Interviewer: The target is an adenine-specific methyltransferase, or possibly one domain of it: MTPLKRARTARKWTLADVAARLAQLGDSIDSGNLSRVERGVQRASTTLAEKLSRVFDGEITEIHILYPERFTGASEAA

The starting nanobody, numbered sequentially, is: QVQLVESGGGLVQAEGSLRLSCLVSGDSSNYLGIGWYRQAPGKQREFVARILSGGLIQYADSVRGRFTISKDNSKKTLYLQMGSLQPEDTAVYYCRLVADGIYWGQGTQVTVSS

Folding the sequences together gives this model.
């Protein structure tokens, strides 16, 4: 599960919820495109990555969004 | 099921130090972040510090340079070393984990007297 998907599902947000928050930051993206970015099938732009990081209050960074493959392994919080 | 238990709070004089602990029990695999929030009376809960998966550490501007977050995976414990404490740091401090959901501890009171 990519960091973006983990951040969204932990909050019980839909893709539409994320898209609406992006729209408040001036980035218009439909749920299909957002789904492809979330699954890592479509590359996020650096602008989208920055805005997504802001949507999640910095809890995911631009690196988490641009390079999700670096974070696919299981890890323990402590 | 994940449980978080904070400890280490107490009463301390201004300019003093405290170390908070958060014991993590249960399965915390696939975590996104773990950290500390605080809530002063009559105020909203605010971010203090966190460690993200991948190791990135973030601090609120109000605590940067005075607080240090760390963790010891062998002890399943998250720490917050608080230095140069001021009365405005008085709050209940909460441990927060984001994994398959969002988990909170019960909180530990920190009181800083002048």
């Amino acid at each position: 599960m990519t960091p973006l998907k983990r951040a969204r599902t932990a909050r019980k947000w839909t893709l539409a919820d994320v898209a609406a928050r992006l729209a408040q930051l001036g980035d218009s993206i439909d749920s299909g495109n957002l789904s492809r970015v979330e699954r890592g099938v479509q590359r996020a732009s650096t602008t989208l990555a920055e805005k997504l990081s802001r949507v999640f209050d910095g809890e995911i960074t631009e690196i988490h969004i641009l390079y999700p493959e670096r974070f696919t392994g299981a890890s323990e919080a402590a | 099921q994940v449980q978080l238990v904070e400890s280490g709070g107490g009463l301390v004089q201004a300019e003093g130090s405290l170390r908070l602990s958060c014991l993590v029990s249960g399965d915390s695999s696939n975590y996104l972040g773990i950290g500390w929030y605080r809530q002063a009376p009559g105020k909203q809960r605010e971010f203090v510090a966190r460690i993200l998966s991948g190791g990135l550490i973030q601090y609120a501007d109000s605590v940067r340079g005075r607080f240090t977050i760390s963790k010891d995976n062998s002890k399943k414990t998250l720490y917050l070393q608080m230095g140069s404490l001021q009365p405005e740091d008085t709050a209940v401090y909460y441990c927060r984990l984001v994994a398959d959901g969002i988990y909170w501890g019960q909180g530990t009171q920190v009181t800083v007297s002048s």

Where does it sit?

Designer: Against the target's helical residues Pro3, Arg6, Ala7, Ala10, Arg11 and His64, the loop from Asp57 to Ile60, and the C-terminal tail. All structures and effects on binding are computed estimates, untested by experiment.

Interviewer: Can the nanobody's S28F/R96Y variant out-bind the starting design, our first baseline?

Designer: No, it is predicted to fall far short, with no reliable pose. Ser28 in CDR1 had hydrogen-bonded to the backbone of target Ala77, and Arg96 in CDR3 had a salt bridge with target Glu59. Aromatic replacements cannot supply that charge pairing, but either substitution could be responsible.

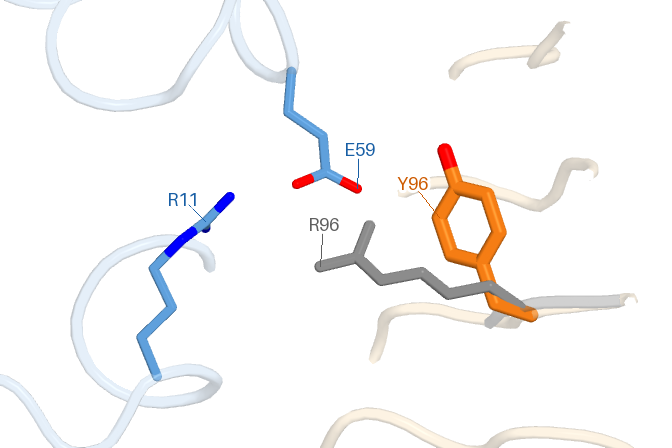
R96Y overlaid on the baseline pose near Arg11 and Glu59, with the old side chain gray, the new orange and the target blue. The close-ups each come from a single predicted structure, whose polar contacts are dashed; some don't hold up in repeat predictions, and the text doesn't count them.

Interviewer: How would R50E/S53G, in CDR2, change engagement?

Designer: It weakens predicted engagement sharply, leaving the placement uncertain. Arg50 had bonded to the backbone of target Asp57, and Ser53's backbone to target His64. Glutamate beside target Glu59 may be repelled, while glycine may loosen the loop.

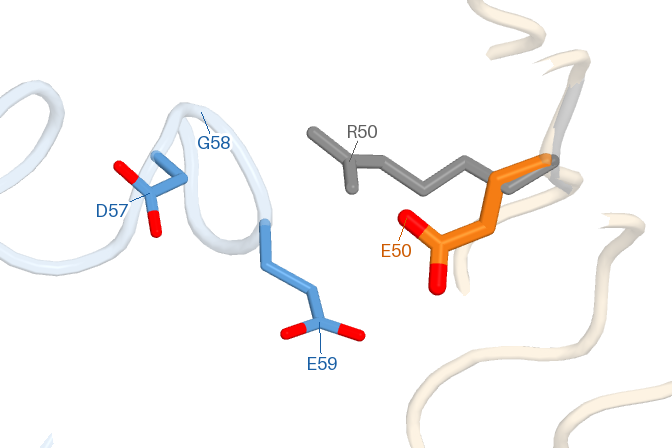
R50E overlaid on the baseline pose near target Asp57, Gly58 and Glu59.

Interviewer: Gain, loss or no change from G33S/S53F?

Designer: A predicted gain, making this the baseline. Gly33 in CDR1 had no stable contact, whereas serine hydrogen-bonds to target Glu59. Phe53 keeps the His64 bond and adds packing against target Phe71, Ala74 and Ser75. Both plausibly help.

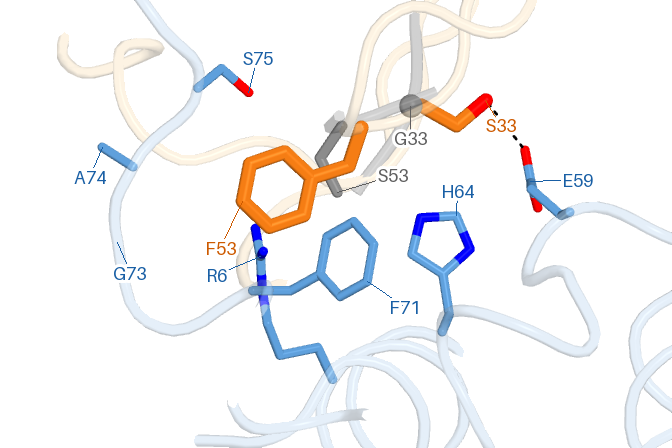
G33S/S53F near target Glu59, His64 and Phe71.

Interviewer: Rate S33N/I102F as positive, negative or null for affinity.

Designer: Negative, the prediction says. Asn33 still bonds to target Glu59 but loses serine's packing. In CDR3, Phe102 meets target Ala10 and Arg11 as isoleucine did, so its bulk reaches nothing new.

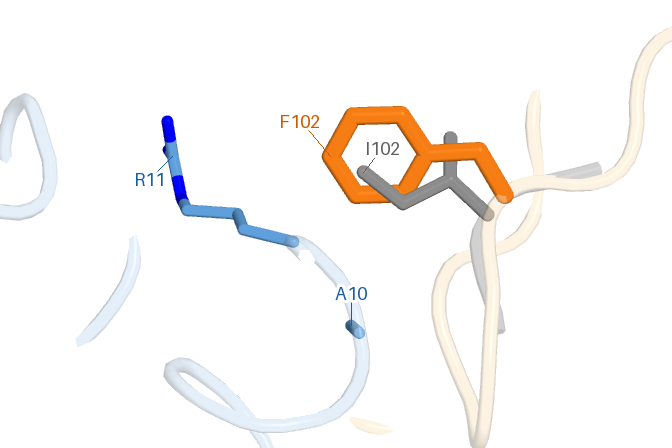
I102F near target Ala10 and Arg11.

Interviewer: Can L32F, in CDR1, beat the baseline?

Designer: No, its predicted binding is weaker. Leucine nestles among target Pro3, Ala7 and Ile60, while phenylalanine keeps only Ile60. A rigid ring probably fits this hydrophobic patch poorly.

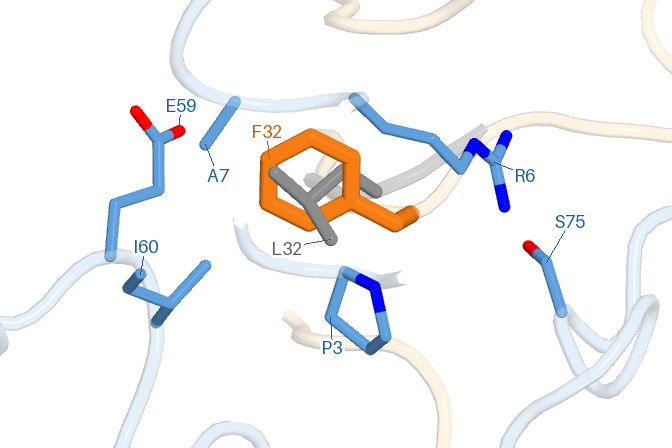
L32F near target Pro3, Ala7 and Ile60.

Interviewer: What would L32M do to engagement?

Designer: Weaken it, in the model. Methionine keeps target Pro3 and Ile60 and reaches Arg6 and His64, but also loses Ala7. Leucine's branched shape seems to matter more than reach.

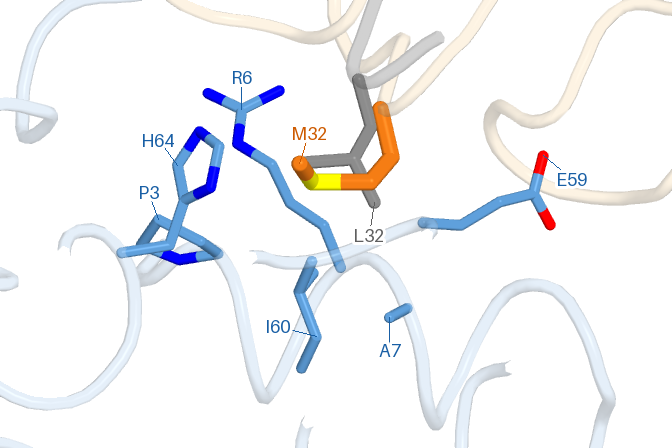
L32M near target Pro3, Arg6, Ala7, Ile60 and His64.

Interviewer: Gain, loss or no change from L52Q, in CDR2?

Designer: A large predicted loss. Leucine lay against target Glu59 and His64. Glutamine leaves His64 and bonds to the target's Gly58 backbone, while the nanobody's Ser33 and Gln58 lose their hydrogen bonds. The new polar contact apparently disrupts its neighbors.

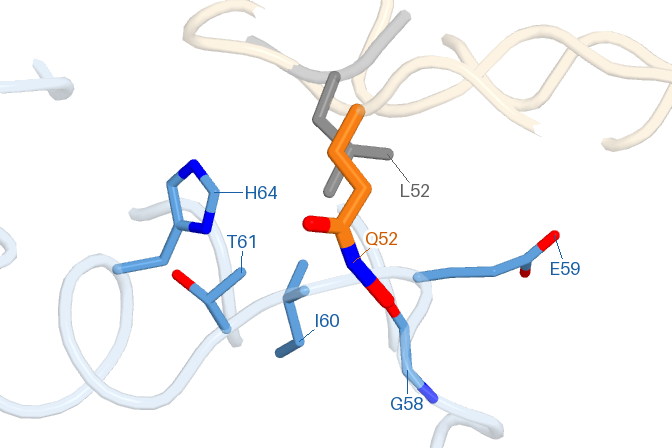
L52Q near target Gly58, Glu59 and His64.

Interviewer: How do you rate L32W/L52K?

Designer: Strongly negative in the prediction, with no trustworthy pose. Both leucines supplied hydrophobic packing. Tryptophan may be too bulky and lysine costly to bury, though this trial cannot separate them.

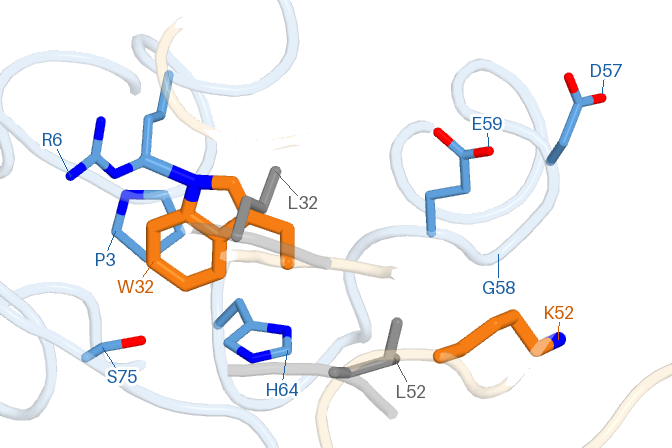
L32W/L52K near target Pro3, Glu59 and His64.

Interviewer: Can Q58M, in CDR2, outdo the baseline?

Designer: No, it is predicted to bind far more weakly. Glutamine hydrogen-bonded to the target's Gly58 backbone, which methionine only grazes. That exposed backbone probably prefers a polar partner.

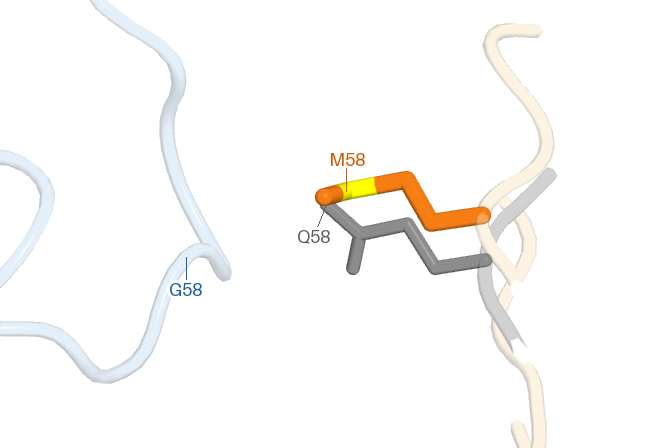
Q58M near target Gly58.

Interviewer: How would S33T/L56E affect engagement?

Designer: It leaves predicted engagement about unchanged, so the baseline stays. Thr33 loses the bond to target Glu59, and CDR2 position 56 merely brushes target Thr61 either way. The nanobody's Gln58 bond also goes, while its Tyr31 backbone gains one to target Arg6. That may compensate, but the contacts don't fully explain the tie.

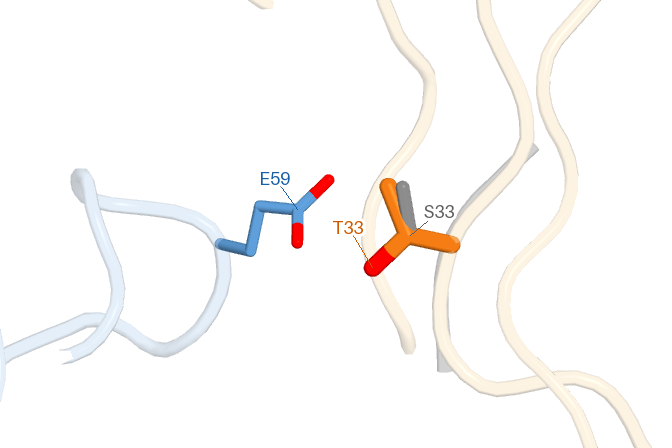
S33T near target Glu59.

Interviewer: Gain, loss or no change from N30I/R50Q?

Designer: A large computed loss, without a dependable pose. Asn30 in CDR1 had hydrogen-bonded to target Arg6, and the baseline's Arg50 has a salt bridge with target Glu59. Isoleucine's side chain cannot hydrogen-bond and glutamine is uncharged, so either could matter.

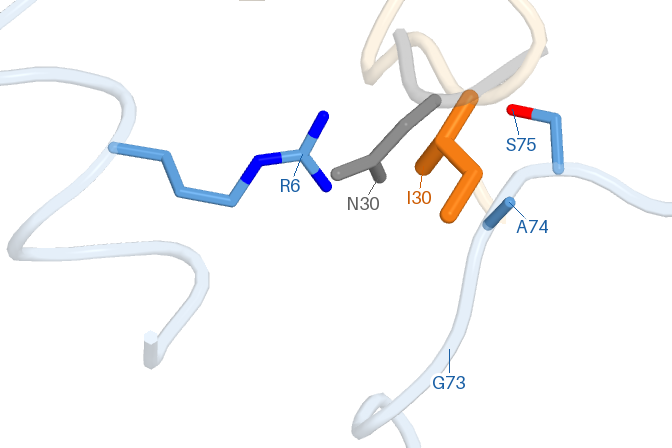
N30I overlaid on the baseline pose near target Arg6 and Ser75.

Interviewer: Your rating for R50G/G54K?

Designer: Strongly negative in the model, again with uncertain placement. Glycine removes Arg50's salt bridge, and lysine may crowd CDR2 where Gly54 skimmed target Phe71. Arg50 looks important, though it is never replaced alone.

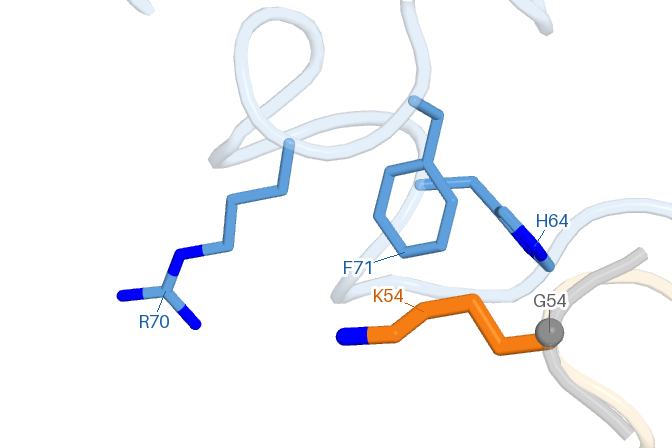
G54K overlaid on the baseline pose near target His64 and Phe71.

Interviewer: Can A99L, in CDR3, out-bind the baseline?

Designer: Yes, it is predicted to, and it becomes the baseline. Leucine, like alanine, only brushes target Arg6 and Ala10, and the nanobody's Asn30 loses a bond to Arg6. The contacts don't explain this gain.

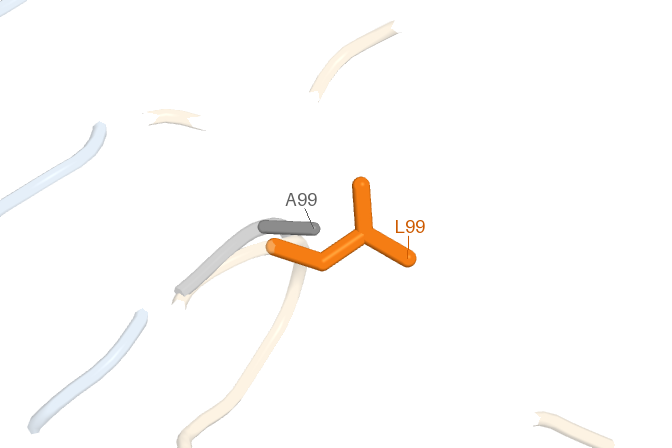
A99L, with no target residue close enough to be drawn.

Interviewer: How would L52Y change engagement?

Designer: It greatly weakens modeled engagement. Tyrosine keeps target Glu59 and His64, adds Thr61 and bonds to the Gly58 backbone. But Glu59 loses its links to the nanobody's Ser33 and its Arg50 salt bridge, despite gaining a bond from Tyr37. As with glutamine, disturbing that network probably outweighs the additions.

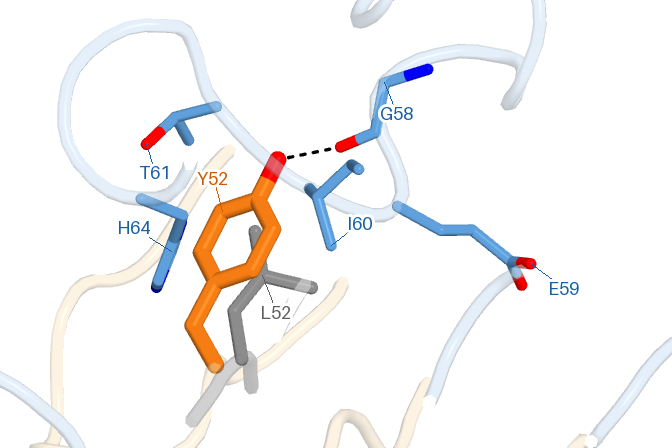
L52Y near target Gly58, Glu59, Thr61 and His64.

Interviewer: Gain, loss or no change from F53W/G101N?

Designer: A predicted gain, and both are carried forward. Trp53 keeps target His64 and Phe71, trading Ser75 for Pro3, Arg6 and Thr72. Asn101 in CDR3 lightly touches target Ala10, as glycine did, and now Lys12, while neighboring Ile102 packs against Ala10 and Arg11. The larger ring may bridge the site better, but the credit cannot be divided.

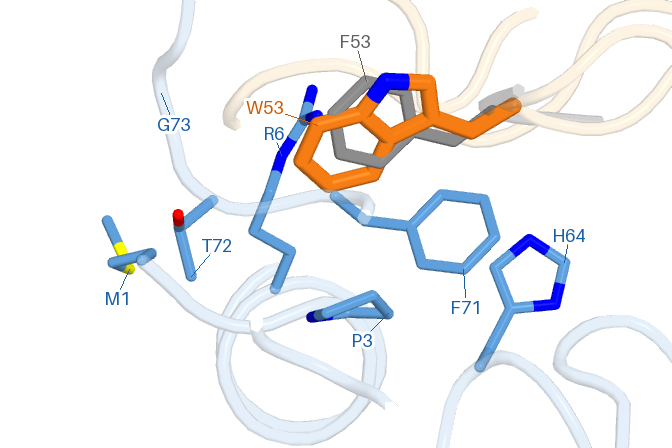
F53W near target Pro3, Arg6, His64, Phe71 and Thr72.

Interviewer: Rate W53F/D100L for affinity.

Designer: Negative, by prediction. Phe53 gives up target Pro3, Arg6 and Thr72 for Ala74 and Ser75. CDR3 position 100 stays peripheral, although Asn101 gains a bond to target Lys12. The smaller ring is a plausible cause.

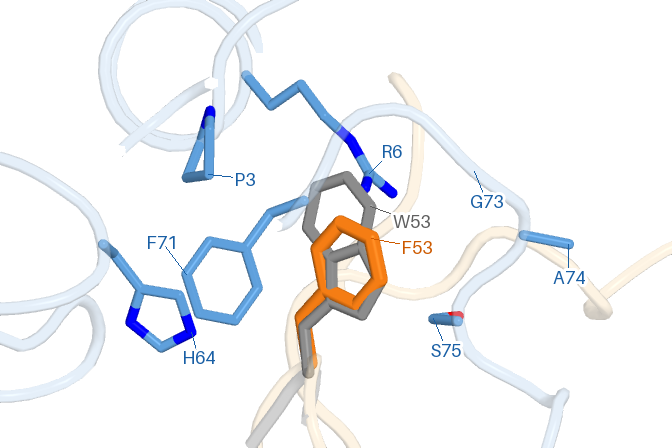
W53F near target Pro3, Arg6, Phe71, Ala74 and Ser75.

Interviewer: Can S33G/N101Q beat the baseline?

Designer: No, it is predicted to fall short. Glycine gives up serine's bond and packing with target Glu59. Gln101 touches as lightly as asparagine, but the nanobody's Ile102 loses target Arg11. Either loss could contribute.

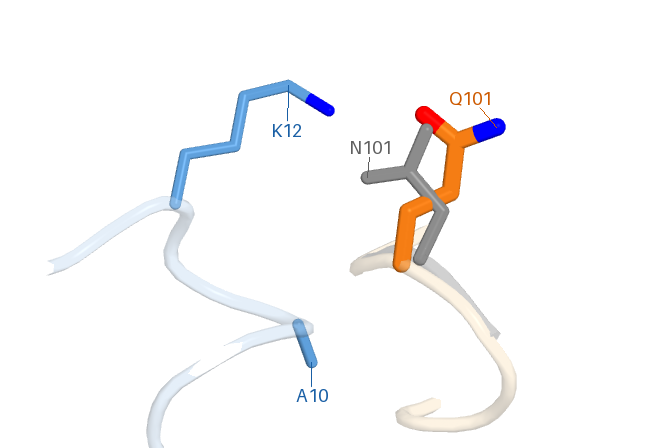
N101Q near target Ala10 and Lys12.

Interviewer: What would S33T/W53F do to engagement?

Designer: Weaken it greatly, in the model. Thr33 packs against target Glu59 without bonding, Phe53 loses target Arg6 and Thr72, and Ile102 loses its packing. Threonine was tolerated alongside L56E, so its effect may depend on context.

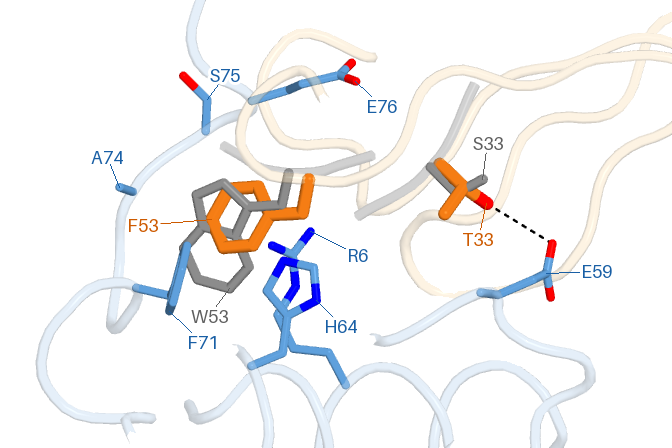
S33T/W53F near target Arg6, Glu59, His64 and Phe71.

Interviewer: Which design comes out best?

Designer: The one carrying G33S/S53W/A99L/G101N, with a confidently modeled interface and far better predicted binding than the start: QVQLVESGGGLVQAEGSLRLSCLVSGDSSNYLSIGWYRQAPGKQREFVARILWGGLIQYADSVRGRFTISKDNSKKTLYLQMGSLQPEDTAVYYCRLVLDNIYWGQGTQVTVSS

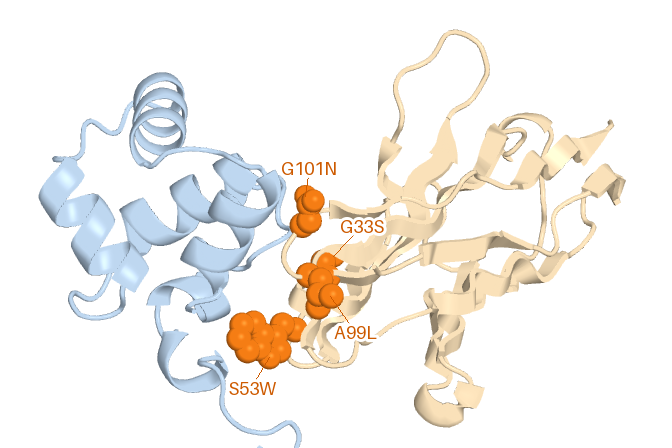
The final complex, with the target pale blue, the nanobody pale orange and side chains that differ from the start as orange spheres.

Interviewer: What does this target want from a binder?

Designer: The predictions favor surrounding target Glu59 with positive charge from Arg50 and Arg96 and a small hydrogen-bonding side chain, Ser33. They favor polar Gln58 against the target's Gly58 backbone, and retain Asn30's backbone bond to target Arg6.

For packing, they favor leucine at nanobody position 32, against target Pro3, Ala7 and Ile60, and at 52, against Glu59 and His64. Position 53 suits a large aromatic spanning target Pro3 to Phe71, and Ile102 covers Ala10 and Arg11. Leu99 and Asn101 stay, for less clear reasons.

They argue against removing those arginines, making position 58 nonpolar, or swapping either packing leucine for something longer, aromatic or polar. Extra contacts are not enough when they displace those around target Glu59.